The target is a STAS/SEC14 domain-containing protein from Reyranella.

Target sequence: MLYWIIDSRKRLVTHTAEGELTRGDLTAYFDAVTAADAWSWRKLFDARKARPTMTAEDLMAIGVRIRAQHARGVAGPIAIVLPEVESDTFTRLLGFIAVADRPMRVFKTLDPARQWIETT

Starting minibinder sequence: MKEEELKEIAKLFKLYLKYFIEYYYQEIKKSKDKKEFLRFFLRQLKKEKKIFASFFREFAENGDKKLKKYFMEYIKRLLNKKIAKITNKLPKMN

Folding the sequences together gives this model.
């Protein structure tokens, strides 16, 4: 499950994944951000309670969507909150695709992530 | 880096490139100015070539130099084939 708040006052998109995170969830999120014209806004992604269930095919399709979005405009910086995470080959490749042409930082807890993204 | 990891990354790159081309192919079909959009797509495809070349350079830095060279040439060959195919279409679109 993925839910989000598009805060036009702060020009900040906050999104939270809890439990199973699907390709469909991310597609709906990207559509909402596009409809709100908010792809250039700062983003805070809280994935601490997410279970990664996407296949490699799903991840590559999401990677294409991210890159296509970056090609159409300036991508805003992203702060990502994750639990302790092993860095495997898939994660490194998707991370490399996702951060091309945008600032990104990873945090273990929400408060430092919010502080960083709100001052960027 | 082990040969199995490099083969898996090459498989992932091939899959990514398939979806990348499919995405832009649908966008070209909807475009009012197909020739200009195809030029935009070629610029994006060349950008992706640079990004993946950088990834393989960094990722394989501690790996076998012969294996790194093999996968770098594979990626270049795959991308150059796609770029050439699209480039050959450009003069025929008005």
């Amino acid at each position: 499950m993925l839910y989000w708040i598009i805060d036009s006052r702060k020009r900040l998109v906050t999104h939270t994944a809890e439990g199973e995170l699907t390709r469909g969830d991310l597609t709906a999120y990207f559509d909402a951000v596009t409809a709100a014209d908010a792809w250039s806004w700062r983003k805070l992604f809280d994935a601490r309670k997410a279970r990664p269930t996407m296949t490699a095919e799903d991840l590559m399709a999401i990677g294409v969507r991210i890159r296509a979005q970056h090609a159409r405009g300036v991508a805003g910086p992203i702060a990502i909150v994750l639990p302790e995470v092993e860095s495997d080959t898939f994660t490194r490749l998707l991370g490399f695709i996702a951060v091309a042409d945008r600032p990104m930082r990873v945090f273990k807890t929400l408060d430092p992530a919010r502080q960083w993204i709100e001052t960027t | 880096m082990k040969e199995e990891e490099l083969k898996e990354i090459a498989k992932l790159f091939k899959l990514y490139l398939k979806y990348f081309i499919e995405y832009y192919y649908q966008e070209i079909k909807k475009s009012k100015d197909k020739k200009e959009f195809l030029r935009f797509f070629l610029r994006q495809l060349k950008k992706e070539k640079k990004i993946f070349a950088s990834f393989f350079r960094e990722f394989a830095e501690n790996g076998d130099k012969k294996l790194k060279k093999y996968f770098m040439e594979y990626i270049k060959r795959l991308l150059n084939k796609k770029i050439a195919k699209i480039t050959n279409k450009l003069p025929k679109m008005n």

All structures, and all judgments of whether binding rises, falls or holds, are computed rather than measured.

## Candidate 1

With binder replacements Phe20 to Leu and Glu27 to Phe, the complex is predicted to be less tight than the baseline, which is the starting design. Leu20 still rests on target Val64, and position 27 still only grazes target Arg72. Binder Tyr23 even gains contact with target Arg65, so the contacts do not explain the loss.

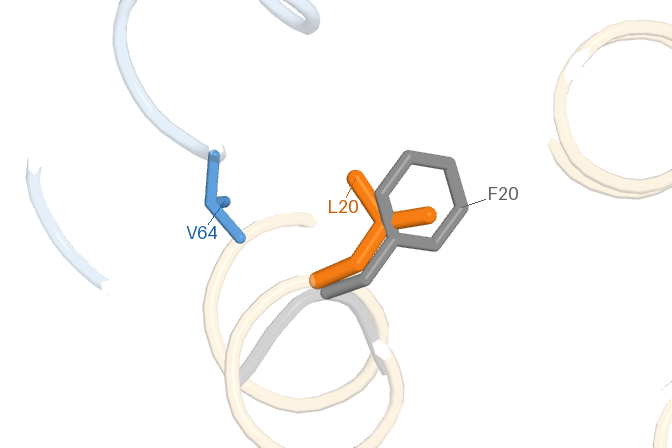
Phe20 to Leu beside target Val64, with the old side chain gray, the new one orange and the target blue. Dashes in these pictures mark polar contacts in a single prediction; the text goes by what most predictions agree on, which may be fewer bonds.

## Candidate 2

Carrying Glu5 to Tyr, Tyr16 to Gln and Glu27 to Asp, the binder is expected to be far weaker than the baseline. It cannot be placed reliably on the target. Tyr16, on binder helix 1, normally lies against target Met60, Gly63, Val64 and Ile97. Polar glutamine plausibly suits this nonpolar patch poorly, though the other replacements may contribute.

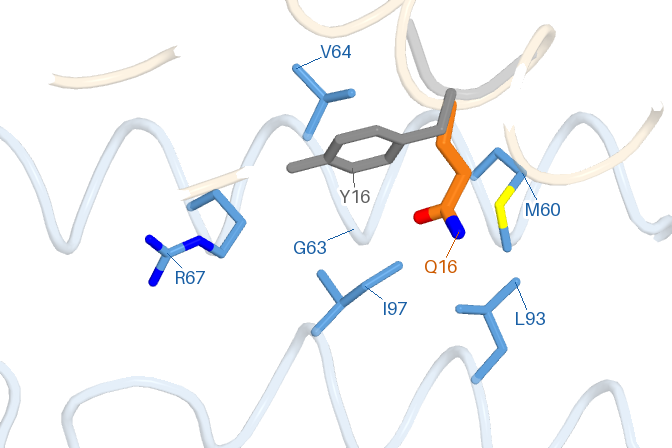
Tyr16 to Gln, overlaid on the baseline pose, near target Met60, Val64 and Ile97.

## Candidate 3

For Tyr16 to Arg, Tyr23 to Phe and Glu27 to Gln, predicted binding worsens sharply. No dependable complex emerges. Phe23 keeps the ring that meets target Val64 and Ala68, so the likelier cause is the charge Arg16 would bring into a nonpolar patch.

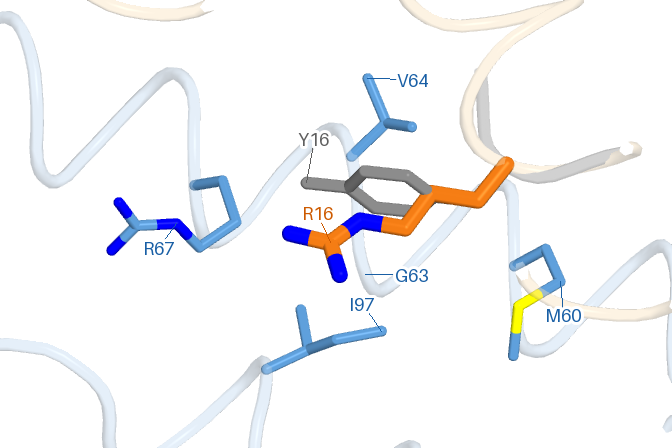
Tyr16 to Arg, overlaid on the baseline pose, near target Met60, Val64 and Arg67.

## Candidate 4

Compared with the baseline, the binder carrying Glu8 to Arg, Tyr24 to Val and Phe59 to Ala shows a loss of computed affinity. Arg8 reaches target Phe90, but Val24 loses target Ala68, and Ala59, on helix 2, gives up nearly all the packing against target Thr89 and Arg92. Shrinking both aromatic side chains may cost more than the new contacts repay.

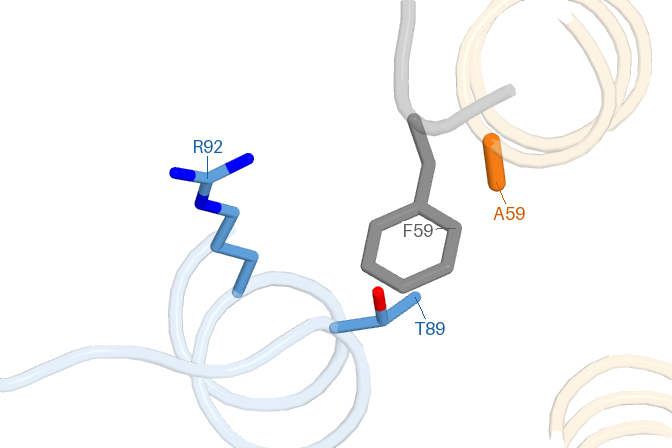
Phe59 to Ala beside target Thr89 and Arg92.

## Candidate 5

After Tyr16 to Met, Phe55 to Tyr and Phe59 to Arg, modelled binding falls far below the baseline. The binder's placement is uncertain, and each replacement is suspect. Position 16 loses its ring, position 55 adds a hydroxyl near nonpolar target Leu93 and Phe96, and Arg59 could repel target Arg92.

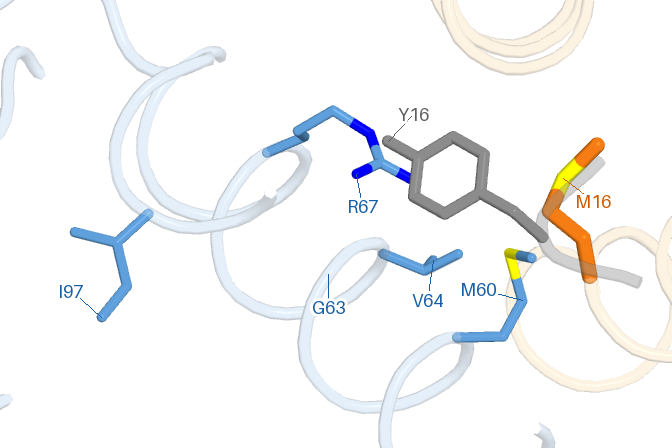
Tyr16 to Met among target Met60, Val64 and Ile97.

## Candidate 6

The binder with Leu12 to Val, Phe40 to Val and Phe52 to Leu is predicted to be much weaker. It finds no convincing position. In the baseline, Leu12 touches target Phe90 and Leu93, Phe40 touches target Ala71, and Phe52 touches target Leu93 and Ile97. Shortening them together probably loosens the hydrophobic fit.

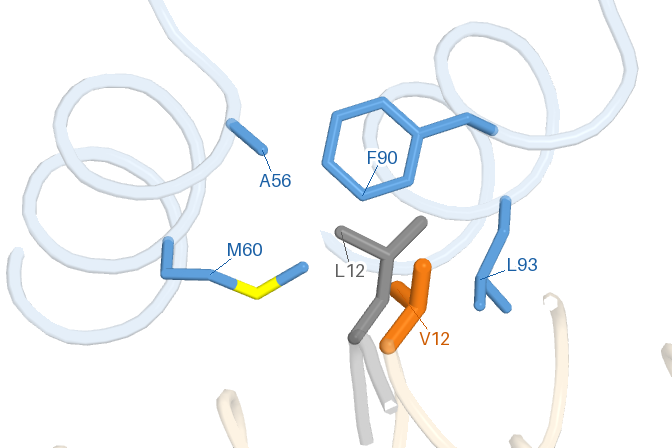
Leu12 to Val near target Met60, Phe90 and Leu93.

## Candidate 7

With Tyr19 to Arg, Glu27 to Asn and Phe40 to Glu, the computed complex is far less tight than the baseline. Charges replace the rings that cover target Glu57, Met60 and Ala61 from position 19 and target Ala71 from position 40. Without a trustworthy structure, the cause remains open.

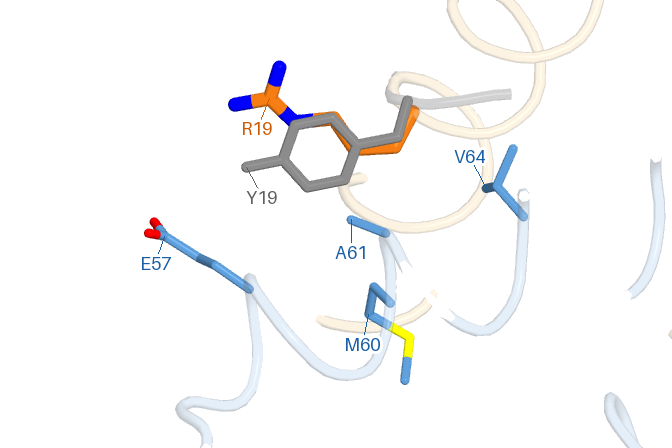
Tyr19 to Arg, overlaid on the baseline pose, near target Glu57, Met60 and Ala61.

## Candidate 8

Carrying Leu15 to Lys and Phe59 to Tyr, the binder is expected to be weaker than the baseline. Tyr59 preserves the contacts with target Thr89 and Arg92. Lys15 forms a salt bridge with target Glu57 but loses leucine's hold on target Ala56 and Met60. The ion pair seems a poor exchange for nonpolar packing.

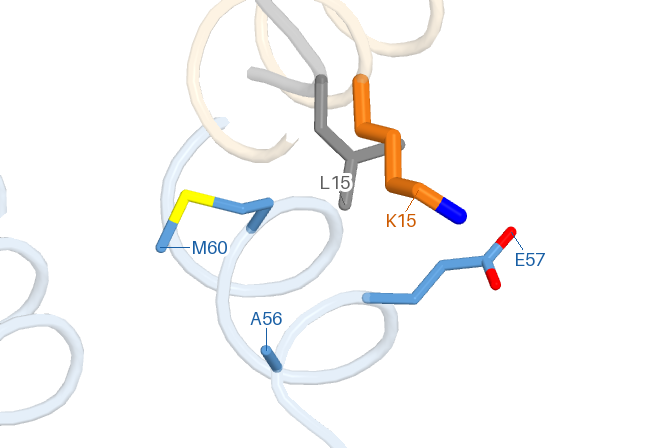
Leu15 to Lys beside target Ala56, Glu57 and Met60.

## Candidate 9

For Leu15 to Gln, Ile51 to Asp and Phe55 to Asp, predicted binding worsens greatly. No reliable arrangement is found. Binder Ile51 and Phe55 normally cover target Phe96, along with Ala100 and Leu93 respectively. Burying carboxylates there would probably be costly, since they must shed water.

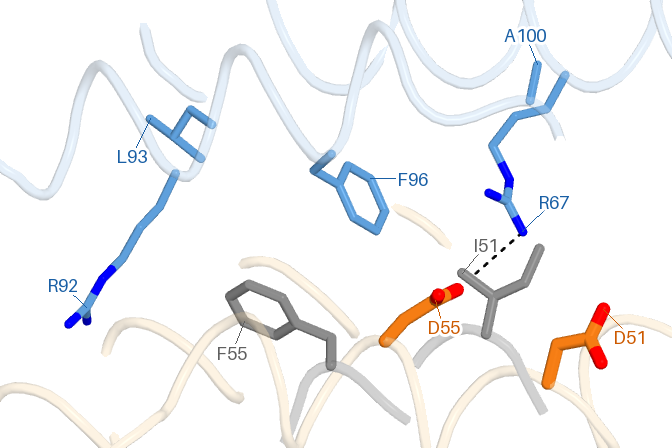
Phe55 to Asp and Ile51 to Asp near target Leu93, Phe96 and Ala100.

## Candidate 10

Compared with the baseline, the binder carrying Phe13 to Met, Tyr19 to Gln and Ile51 to Leu shows a gain in predicted affinity. Gln19 retains tyrosine's packing partners and adds a hydrogen bond to target Glu57, which also gains a salt bridge from binder Lys18. Leu51 keeps target Phe96 and trades target Ala100 for Arg67, while Met13 makes no lasting contact. The polar network may explain the gain, although no replacement is tested alone. This candidate becomes the baseline.

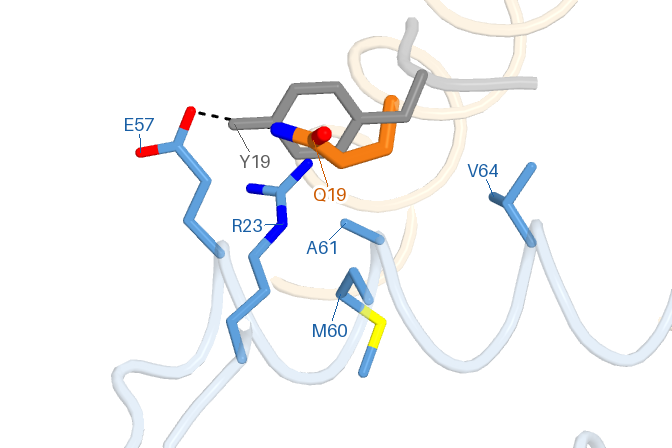
Tyr19 to Gln beside target Glu57, Met60 and Ala61.

## Candidate 11

After Phe20 to Leu, Glu48 to Ser and Phe59 to Glu, modelled binding rises above the baseline. Leu20 stays on target Val64, Ser48 gives up a salt bridge to target Arg67, and Glu59 keeps target Phe96 but no longer packs against target Arg92. An acid near Arg92 may be favorable, but the contacts alone do not explain the gain. All three replacements carry forward.

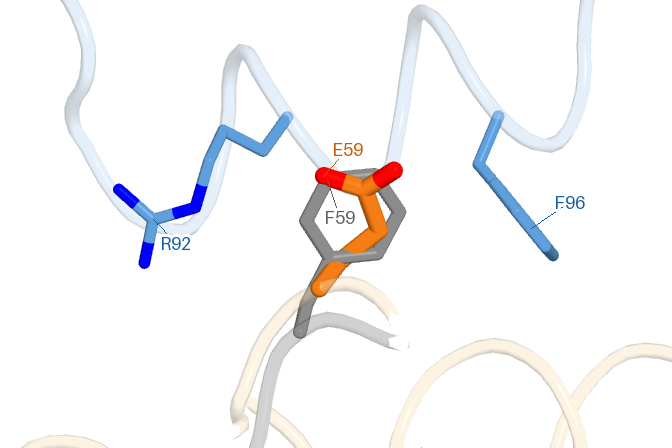
Phe59 to Glu beside target Arg92 and Phe96.

## Candidate 12

The binder with Leu12 to Val, Gln19 to Glu and Lys89 to Glu is predicted to be far weaker than the baseline. Val12 keeps its partners and adds target Met60, and binder position 89, on helix 3, stays off the interface. Glu19 loses the hydrogen bond to target Glu57, suggesting that repulsion between acids has replaced a useful pairing.

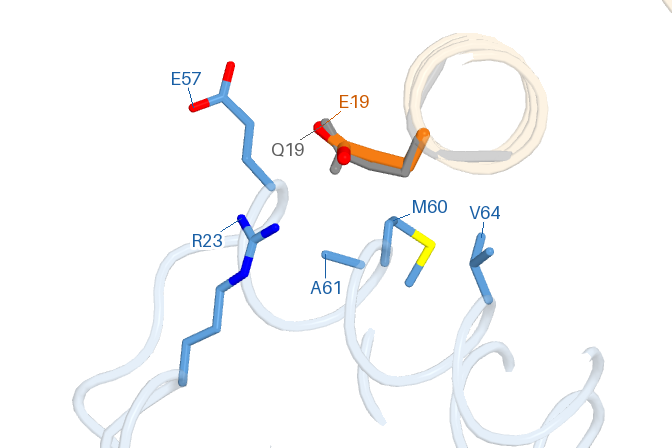
Gln19 to Glu near target Glu57, Met60 and Ala61.

## Candidate 13

With Tyr16 to Phe and Phe40 to Glu, the computed complex is tighter than the baseline. Phe16 holds target Met60, Val64 and Ile97 without a hydroxyl to accommodate. Glu40 keeps target Ala71 and adds a salt bridge to target Arg72, which now also hydrogen-bonds to binder Tyr23. Either replacement may supply the gain, and both join the baseline. Glu40 also appears in candidate 7, so a combined loss need not condemn every component.

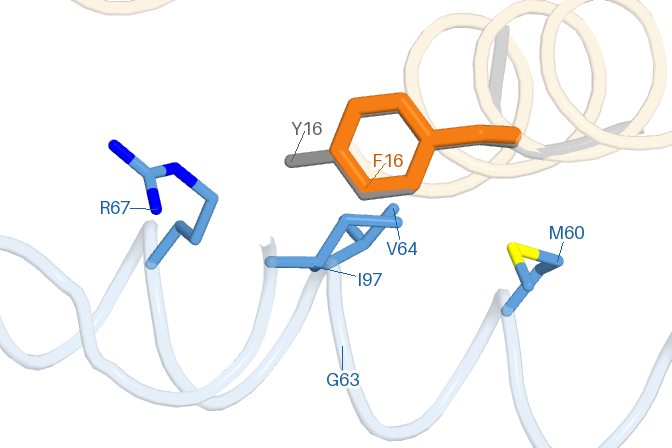
Tyr16 to Phe among target Met60, Val64 and Ile97.

## Candidate 14

Carrying Phe16 to Gln, Gln44 to Asn and Phe52 to Tyr, the binder is expected to be much weaker. Its position is unresolved. Losing the ring at 16 is again a plausible cause, and the shorter Asn44 may miss the hydrogen bond that Gln44 makes to the backbone of target Arg67.

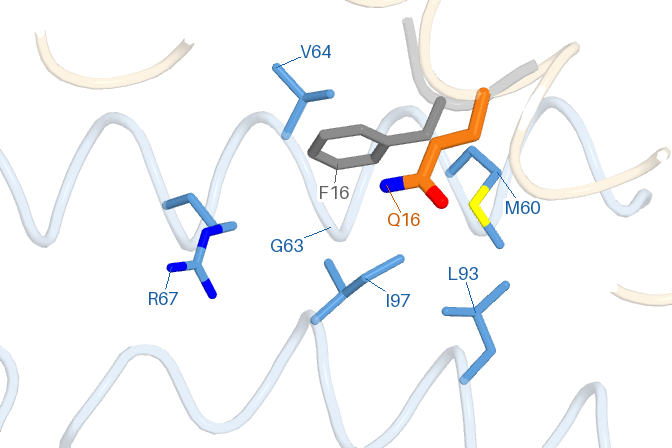
Phe16 to Gln, overlaid on the baseline pose, near target Met60, Val64 and Ile97.

## Candidate 15

For Ile9 to Leu, Phe37 to Met and Phe41 to Tyr, predicted binding roughly holds. Leu9 meets target Thr89 as isoleucine does, position 37 still only brushes target Arg72, and position 41 makes no consistent contact. These mild, peripheral replacements appear tolerated but are not kept.

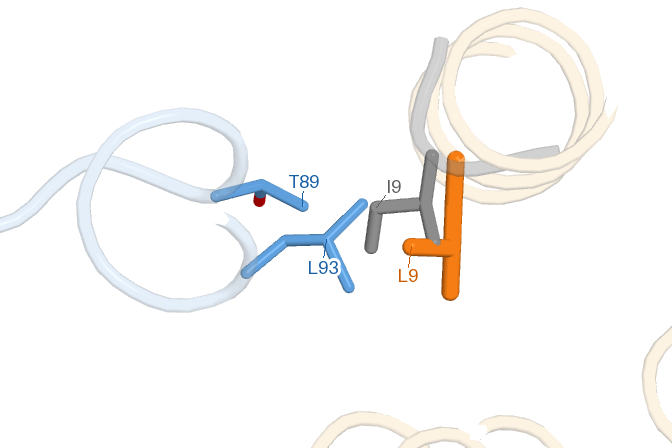
Ile9 to Leu near target Thr89 and Leu93.

## Candidate 16

Compared with the baseline, the binder carrying Phe16 to Met, Tyr23 to Leu and Glu40 to Asp shows a large loss of computed affinity. No credible complex results. Besides the missing ring at 16, the grip on target Arg72 may suffer: leucine cannot make tyrosine's hydrogen bond, and aspartate has less reach than glutamate.

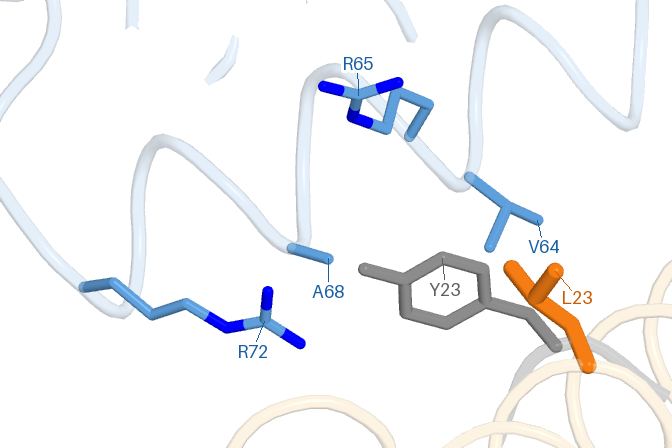
Tyr23 to Leu, overlaid on the baseline pose, near target Val64, Ala68 and Arg72.

## Candidate 17

After Phe16 to Ile, Phe37 to Ile and Phe55 to His, modelled binding drops steeply. The bound arrangement is unclear. Ile16 is still hydrophobic, which suggests that ring shape matters there. However, the more polar His55 may also fail to reproduce phenylalanine's packing against target Thr89, Arg92, Leu93 and Phe96.

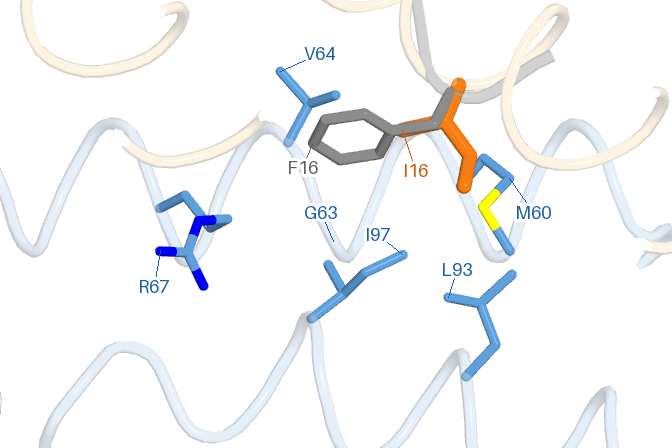
Phe16 to Ile, overlaid on the baseline pose, near target Met60, Val64 and Ile97.

## Candidate 18

The binder with Gln19 to Ala and Phe56 to Leu is predicted to be weaker than the baseline. Ala19 reaches only target Ala61, losing target Met60 and the hydrogen bond to target Glu57, and binder Lys18 loses its salt bridge too. Binder position 56 has no stable contact either way, so Ala19 is the likelier cause.

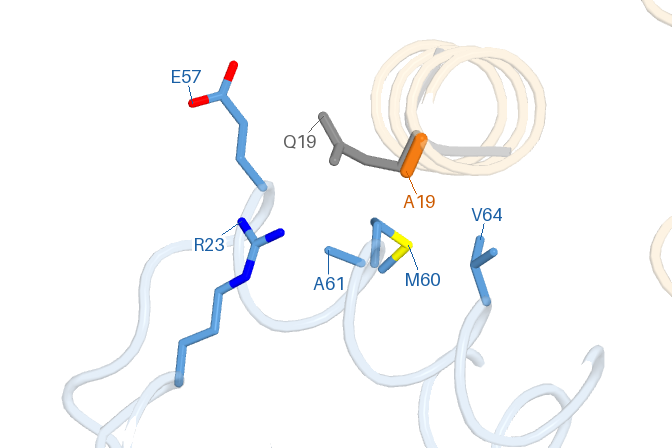
Gln19 to Ala near target Glu57, Met60 and Ala61.

## What the predictions favor

The best design is candidate 13, predicted to bind far better than the start. It accumulates Met13, Phe16, Gln19, Leu20, Glu40, Ser48, Leu51 and Glu59.

Final sequence: MKEEELKEIAKLMKLFLKQLIEYYYQEIKKSKDKKEFLREFLRQLKKSKKLFASFFREEAENGDKKLKKYFMEYIKRLLNKKIAKITNKLPKMN

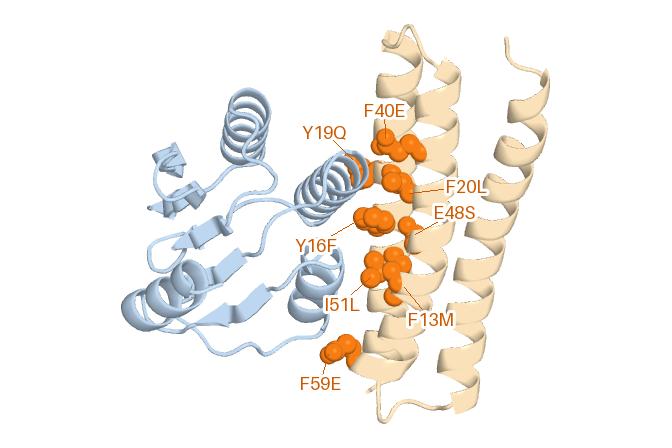
The final complex, with the target pale blue, the binder pale orange and side chains that differ from the start as orange spheres.

The predictions favor a nonpolar center. Binder position 16 appears to need an aromatic ring against target Met60, Val64 and Ile97, flanked by binder leucines at 12, 15 and 20. On helix 2, hydrophobic Leu51 and Phe55 cover the surface around target Phe96.

At the rim they favor complementary polar groups: binder Gln19 and Lys18 for target Glu57, binder Tyr23, Glu27 and Glu40 for target Arg72, binder Gln44 for the backbone of target Arg67, and binder Glu59 for target Arg92, a salt bridge in the final model.

They disfavor nonaromatic residues at binder position 16, polar ones at 15, 51 or 55, valine at 12, and a charge or alanine at 19. Because every candidate combines replacements, these preferences remain inferences.